User: The target is a thioredoxin-like fold domain-containing protein from an Oscillospiraceae bacterium: MKKLKVFILKNCPYCIRAIAYINELVKENSAYADIEVEYIDERKDSAIADKYDYFYVPSFYIEEKKVFEGAIDKDGVRKILDKFI

The starting antibody, with heavy (HC) and light (LC) chains each numbered sequentially: VH: EVQLVESGAEVKKPGASVKVSCKASGYTFTSHPMHWVRQAPGQRLEWMGWINPYSDYPKYSQKFQDRVTITRDTSASTAYMELSSLRSEDTAIYYCARELTREVGKRYYYSGAVFDYWGQGTLVTVSS VL: QSALTQPASVSGSPGQSITISCTGTSSDVGYSDGVSWFQQHPGKAPKLMLYDVSKRPSGVSSRFSGSKSGNTASLTISGLQAEDEADYYCSSDASDDTVVFGGGTKLTVL

Co-folded model of the target and the binder:
């Protein structure tokens, strides 16, 4: 099962929205239900986050490859989830 | 020393297109989203869309999504807004506006609709 | 996309305080603290006065303060000065990743 990693910061508006979009999209389309989503907070998990090559949150990784970085909307998040189906 | 310098005023006929440029200096262009906001004479500010210049990802307002294209050229530190199928109601001043980016440790995040620097505005006049 | 509701005009005397309201919905002003205020003098681009409801950028006077309750944000200007006479706009992030501006308020200092 492929895992989506999402790097975040607590007060980041686009991170807050991206988390909400993932939850909404999984509810709206059962094809996304089996996607394992891991959220990695830079402050809480800095040892893990420091191994990854990104500058802007949210940053999205699939199988250790960055697929998107920075400001995104719901359609952008949907396109990322579509990579799992 | 942050500056956003927009292209000059334009006069267009209905049905034409206009492309306004916004050249950024004094900061790293790809580190801040760029927004486009217009203001018709005597009217309120109206948001048109933004671009994430790092990932080349635009978002448009629903009102304009069929007619607006927002792009960038990172080598020129320049953002563009193109509005097609112009009507007289499109007569307005068009602003570019930079979104504030916040630094936390070695990472950054975008602030949302926090526009800390604005271009001088580009008057586009649409008349027959 | 409906504008956030602001009073069309407000007035005050030098030295007094005034408050400008900005009312939206649970999808914008009520959605997050992504509320900003802009001052615009005639013929000029807007200037950021407050962000995140109540935060001031460097160089903005502490006479400008902000608050939010539910779907309504407020800008308060204390110690009014002649140069405060301008149009004031609120903006809010919306839950659909768009930005909504208020209709604007003309402040007159009498």
């Amino acid at each position: 099962m492929k895992k989506l990693k999402v790097f975040i910061l607590k007060n980041c508006p686009y991170c807050i929205r991206a988390i909400a979009y993932i939850n909404e999209l999984v509810k709206e389309n059962s094809a996304y239900a089996d996607i394992e989503v891991e959220y990695i907070d830079e402050r809480k998990d800095s040892a893990i986050a420091d191994k990854y090559d990104y500058f802007y949150v949210p940053s999205f990784y699939i199988e250790e490859k960055k697929v998107f970085e920075g400001a995104i909307d719901k359609d952008g998040v949907r396109k990322i989830l579509d990579k799992f189906i | 020393e942050v500056q956003l310098v927009e292209s000059g005023a334009e006069v267009k006929k209905p049905g034409a297109s206009v492309k306004v440029s916004c050249k950024a200096s004094g900061y790293t262009f790809t580190s801040h989203p760029m927004h486009w906001v217009r203001q018709a004479p005597g009217q309120r500010l109206e948001w048109m869309g933004w671009i994430n210049p790092y990932s080349d990802y635009p978002k448009y307002s629903q009102k304009f999504q069929d007619r607006v294209t927002i792009t960038r050229d990172t080598s020129a530190s320049t953002a563009y807004m193109e509005l097609s199928s112009l009507r007289s109601e499109d007569t307005a001043i068009y602003y570019c506006a930079r979104e504030l980016t916040r630094e936390v440790g070695k990472r950054y995040y975008y602030s949302g609709a926090v526009f800390d620097y604005w271009g001088q505005g580009t008057l586009v006049t649409v008349s027959s | 996309q409906s504008a956030l509701t602001q009073p069309a005009s407000v007035s005050g005397s030098p030295g007094q305080s005034i408050t400008i309201s900005c009312t939206g919905t649970s999808s914008d002003v009520g959605y997050s603290d992504g509320v900003s205020w802009f001052q615009q003098h005639p013929g000029k681009a807007p200037k950021l006065m407050l962000y995140d409801v109540s935060k001031r950028p460097s160089g903005v006077s502490s006479r400008f303060s902000g608050s939010k309750s539910g779907n309504t944000a407020s800008l308060t200007i204390s110690g009014l000065q002649a140069e405060d006479e301008a149009d004031y706009y609120c903006s809010s992030d919306a839950s659909d990743d768009t930005v909504v501006f208020g209709g604007g308020t003309k402040l007159t200092v009498l």

Model: All structures and binding effects here are computed, not measured.

User: Take HC V to I at position 114 with LC S to N at position 32. Neither old residue steadily touches the target. True or false: this variant is predicted to outperform the starting design.

Model: True, and it becomes the reference. Neither new residue makes steady contact, so any benefit is probably indirect.

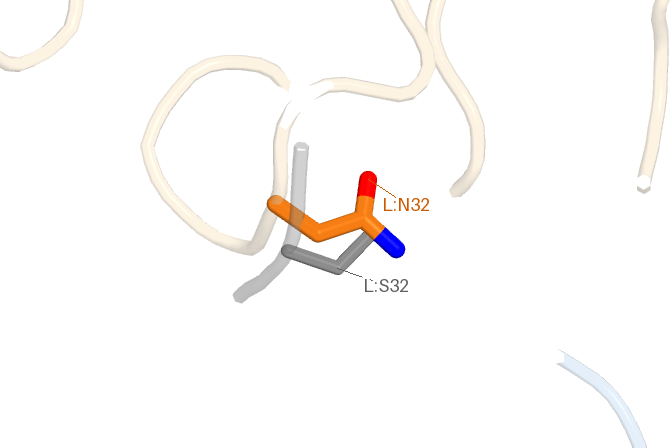
LC S to N at position 32 has no target residue close enough to draw; close-ups show old side chains gray, new ones orange and target residues blue. Dashes in these pictures mark polar contacts in a single prediction; the description keeps to bonds found in a majority of the models.

User: HC G112 grazes target P13 and Y14. Would you expect G to Y at position 112 to loosen the hold?

Model: Yes, the predicted hold loosens. The ring lies against target Y14 and R17, but its bulk may disturb a loop that suits glycine.

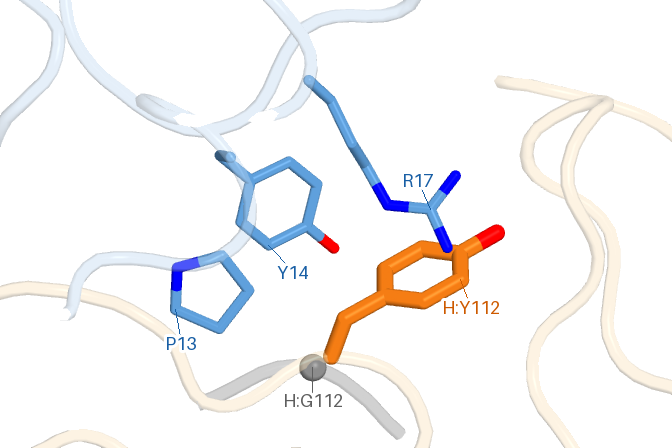
HC G to Y at position 112, with target P13, Y14 and R17.

User: HC Y57 rests on target F68, I72, D73 and G76, hydrogen-bonding to D73 and the G76 backbone. LC D97 salt-bridges target R17 and hydrogen-bonds to Y21. Is predicted binding better after HC Y to F at position 57 plus LC D to E at position 97?

Model: No, it's worse. HC F57 loses both hydrogen bonds, while LC E97 loses the salt bridge and approaches the like-charged target D73. Either could contribute.

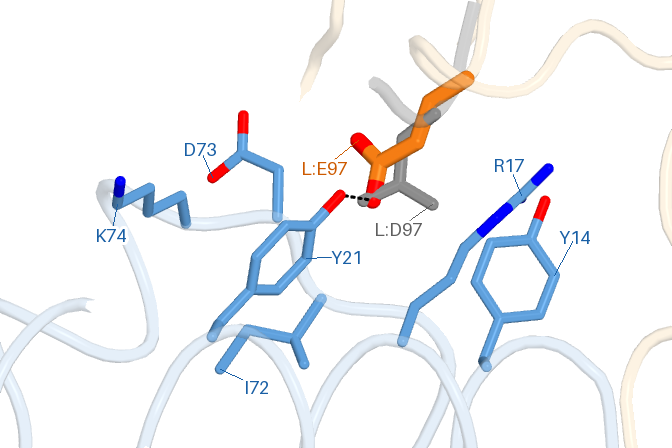
LC D to E at position 97, with target residues including R17, Y21 and D73.

User: LC N32 has no steady target contact. Does reverting N to S at position 32 make a weaker or stronger predicted partner?

Model: Weaker, it appears. Serine makes no steady contact either. Since HC I114 stays in place, asparagine seems to help in its own right, perhaps by shaping its loop.

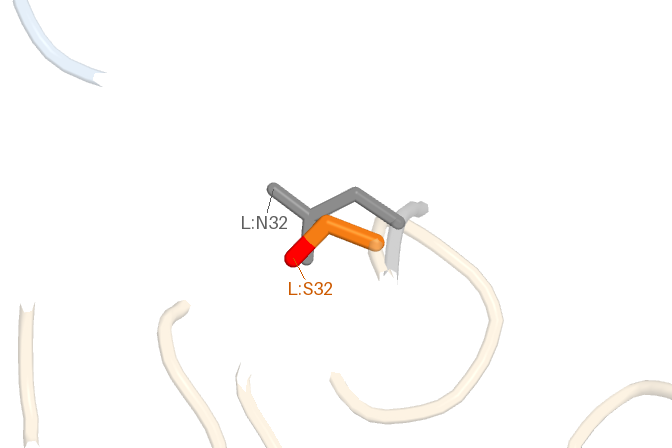
LC N to S at position 32, with no target residue close enough to draw.

User: HC N52 hydrogen-bonds to the backbone of target E69 and A71. HC R107 salt-bridges target E42 and D50 and bonds to the A49 and Y54 backbone. Describe the change in predicted affinity from N to Y at position 52 with R to F at position 107.

Model: It falls sharply, and no reliable pose emerges. Large rings probably cannot replace those polar links, though the two effects cannot be separated.

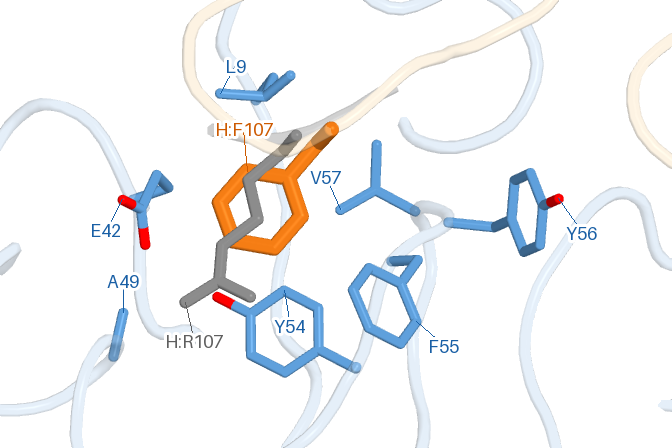
HC R to F at position 107, with target residues including E42, A49 and Y54.

User: HC Y108 pairs backbone to backbone with target F55 and V57 and leans on F55 and Y56. True or false: HC Y to M at position 108, with R to I at the salt-bridging position 107, would beat the reference in predicted binding.

Model: False, it would fall far short. HC M108 keeps the backbone pairing, but I107 trades its salt bridges and hydrogen bonds for nonpolar contact. Losing the positive charge beside two target acids is a plausible cause.

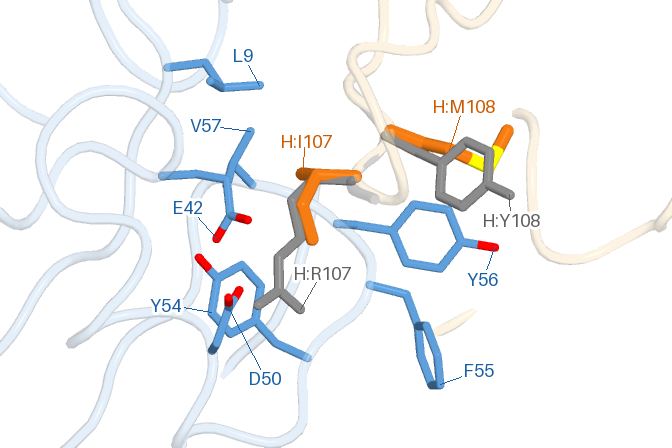
HC R to I at position 107 and Y to M at position 108, with target residues including E42, D50, F55 and Y56.

User: Would you expect HC Y to D at position 108 alone, removing the ring from target F55 and Y56, to loosen the grip?

Model: Yes, greatly, and the model finds no dependable pose. A short, charged side chain probably suits this aromatic patch poorly.

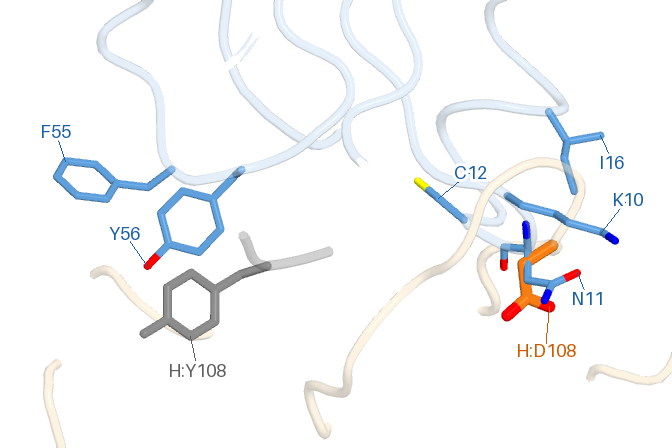
HC Y to D at position 108, laid onto the earlier design's pose, with target residues including F55 and Y56.

User: HC Y57 covers target F68 and bonds to D73 and G76. Is predicted binding better after Y to G at position 57?

Model: No, it's much worse. Glycine makes no steady contact, and HC N52 and S55 lose their bonds to the target E69 backbone. The tyrosine may brace this whole loop.

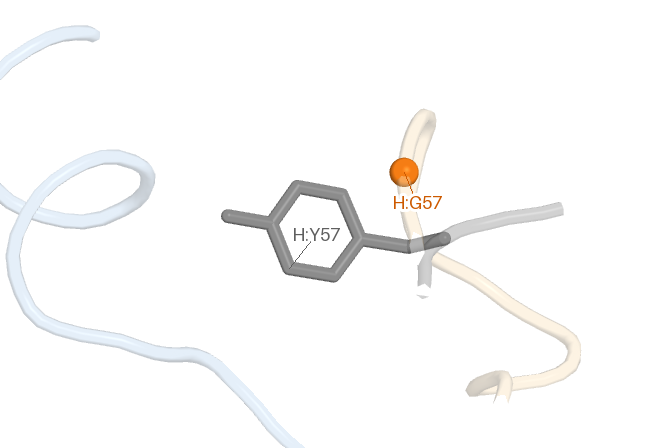
HC Y to G at position 57, with the old binder laid onto the new pose and no target residue close enough to draw.

User: HC Y to F at position 57 alone removes only the hydroxyl that bonds to target D73 and G76. Is that a weaker or stronger predicted partner?

Model: Weaker, it appears. The ring still touches target D73 and G76, but loses both hydrogen bonds and its contact with F68 and I72. The hydroxyl probably helps seat it.

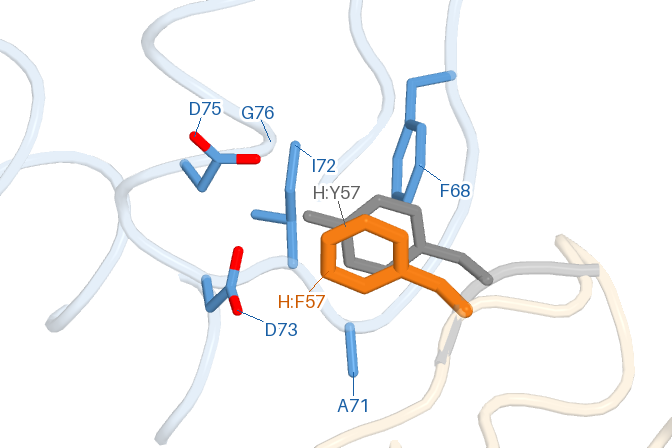
HC Y to F at position 57, with target residues including F68, D73 and G76.

User: LC D97 bonds to target R17 and Y21. Describe the change in predicted affinity from D to V at position 97.

Model: It holds about steady, so the reference stays. Valine touches target Y14, R17 and D73, and the LC A94 backbone gains a hydrogen bond to R17, possibly offsetting the lost links.

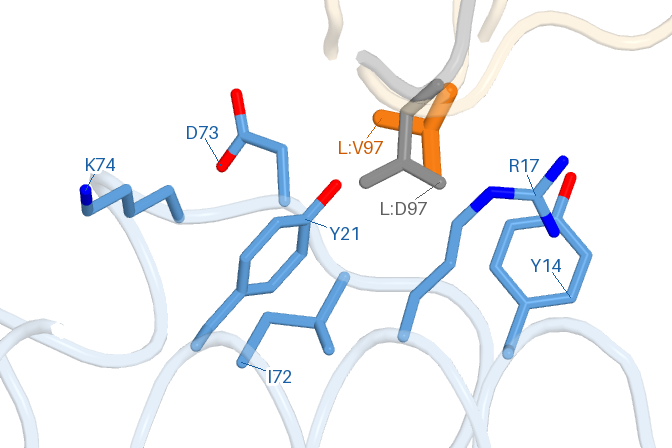
LC D to V at position 97, with target residues including Y14, R17, Y21 and D73.

User: HC Y110 nestles among target Y14, Y56, G70 and A71, while HC Y108 lies on F55 and Y56. True or false: Y to L at position 108 with Y to H at position 110 would outperform the reference.

Model: False, they are predicted to roughly tie. Histidine keeps the same neighbours, and leucine retains the backbone pairing and target Y56 contact. Neither site seems to require tyrosine itself.

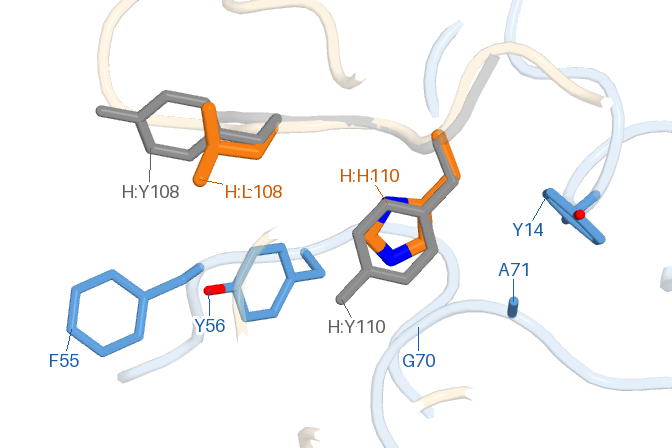
HC Y to L at position 108 and Y to H at position 110, with target Y14, F55, Y56, G70 and A71.

User: HC S55 touches target F68 and hydrogen-bonds to the E69 backbone. Would you expect S to A at position 55 to loosen the hold?

Model: No, the predicted hold tightens, making this the new reference. Alanine gives up that bond but stays against target F68, which may prefer a nonpolar neighbour. HC Y54 also gains a hydrogen bond to target E69.

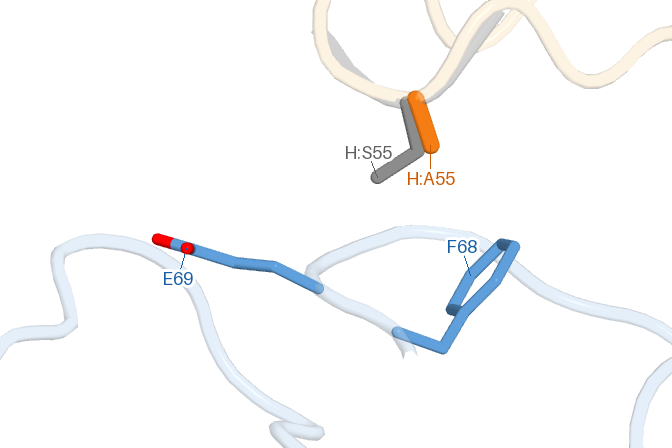
HC S to A at position 55, with target F68 and E69.

User: HC Y109 spans target L9, N11, C12 and P13, and LC Y31 rests on target R17. Is predicted binding better after HC Y to T at position 109 plus LC Y to R at position 31?

Model: No, it's far worse. Threonine reaches only target C12, and the new arginine sits near the positive R17. Repulsion, lost packing or both could be responsible.

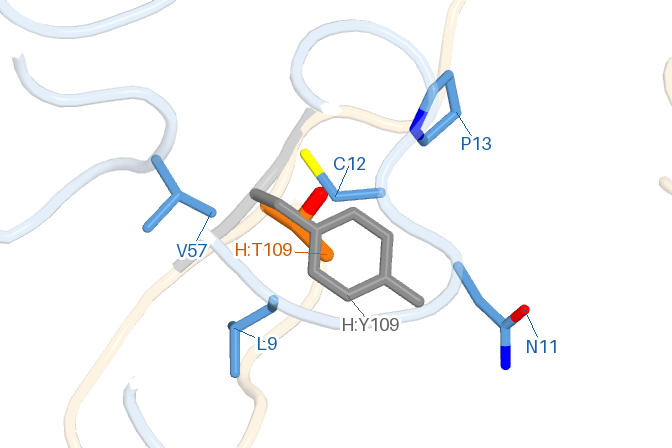
HC Y to T at position 109, with target L9, N11, C12, P13 and V57.

User: HC P33 has no steady target contact. Does P to L at position 33 make a weaker or stronger predicted partner?

Model: Stronger, it appears, and it becomes the reference. Leucine reaches target Y14 and A71, probably filling spare room with a nonpolar side chain.

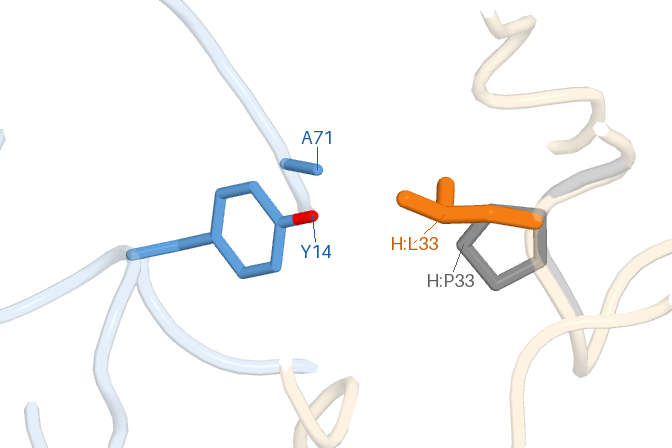
HC P to L at position 33, with target Y14 and A71.

User: HC G112 only brushes target P13 and Y14. Describe the change in predicted affinity from G to V at position 112.

Model: It falls. Valine touches target P13, but hydrogen bonds to target Y14, R17 and E69 disappear elsewhere. As with tyrosine, added bulk seems to unsettle the fit.

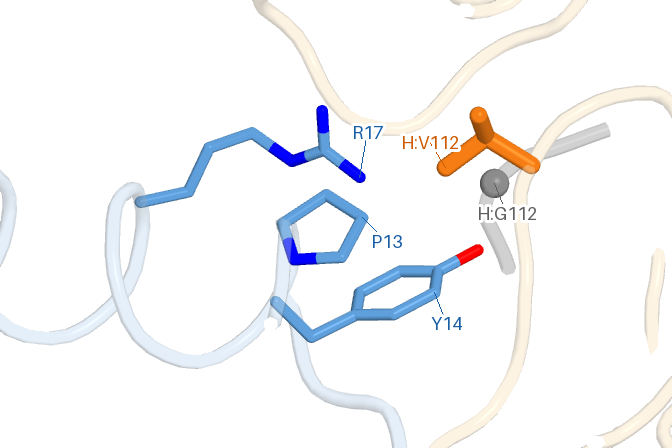
HC G to V at position 112, with target P13, Y14 and R17.

User: HC W50 lies against target Y14, A71 and I72, and HC R107 bridges to E42 and D50. True or false: W to V at position 50 with R to V at position 107 would outperform the reference.

Model: False, it is predicted to underperform. HC V50 loses steady contact, and V107 touches target L9, E42, Y54 and F55 without salt bridges. Both losses may matter.

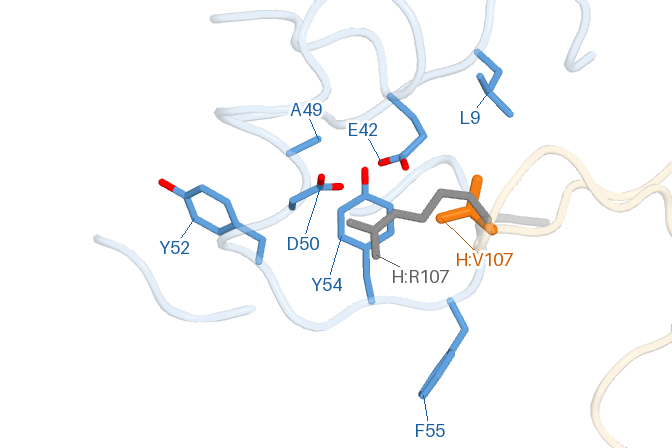
HC R to V at position 107, with target residues including L9, E42, D50 and Y54.

User: HC A55 touches target F68, and HC Y109 covers L9 and N11 through P13. Would you expect A to S at position 55 with Y to D at position 109 to loosen the hold?

Model: No, the predicted hold is about unchanged, so the reference stays. Serine regains its bond to target E69, while aspartate touches only L9 and C12. New hydrogen bonds from HC S31 to target Y56 and HC Y110 to the A71 backbone may compensate.

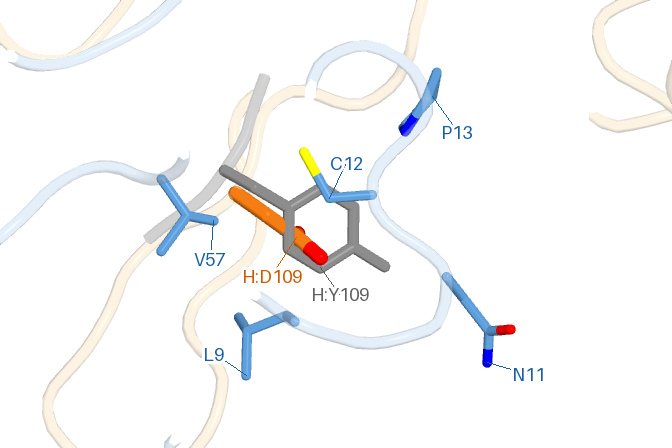
HC Y to D at position 109, with target L9, N11, C12, P13 and V57.

User: Which design is best overall?

Model: The one carrying HC I114, A55 and L33 with LC N32, predicted to bind far better than the start: VH: EVQLVESGAEVKKPGASVKVSCKASGYTFTSHLMHWVRQAPGQRLEWMGWINPYADYPKYSQKFQDRVTITRDTSASTAYMELSSLRSEDTAIYYCARELTREVGKRYYYSGAIFDYWGQGTLVTVSS VL: QSALTQPASVSGSPGQSITISCTGTSSDVGYNDGVSWFQQHPGKAPKLMLYDVSKRPSGVSSRFSGSKSGNTASLTISGLQAEDEADYYCSSDASDDTVVFGGGTKLTVL

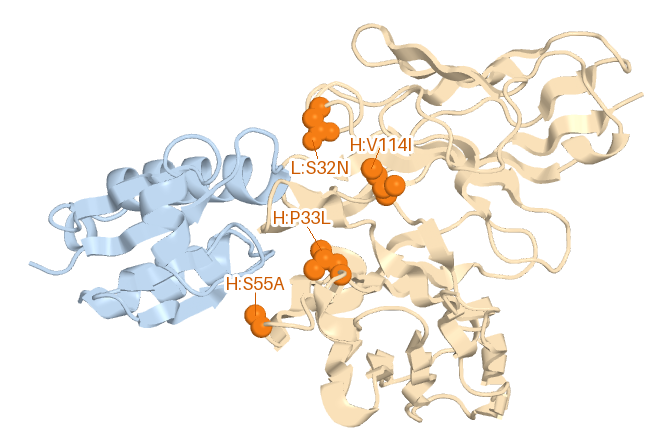
The final complex, with the target pale blue, the binder pale orange and changed side chains as orange spheres.

User: What does this target want from a binder?

Model: The predictions favor tyrosine at HC 57, with its ring on target F68 and its hydroxyl bonding to D73 and G76. They also favor arginine at HC 107, facing target E42 and D50, though it is only ever replaced alongside another residue. HC 108 pairs with the target backbone at F55 and V57 and suits a sizeable hydrophobic side chain.

Nonpolar residues help at HC 33 (leucine, against target Y14 and A71) and HC 55 (alanine, against F68). LC N32 helps without steady contact. HC N52 and W50 seem worth keeping, while HC 109, HC 110 and LC 97 tolerate some substitutions.

Avoid bulk at HC 112, aspartate at HC 108 and, more tentatively, positive charge beside target R17.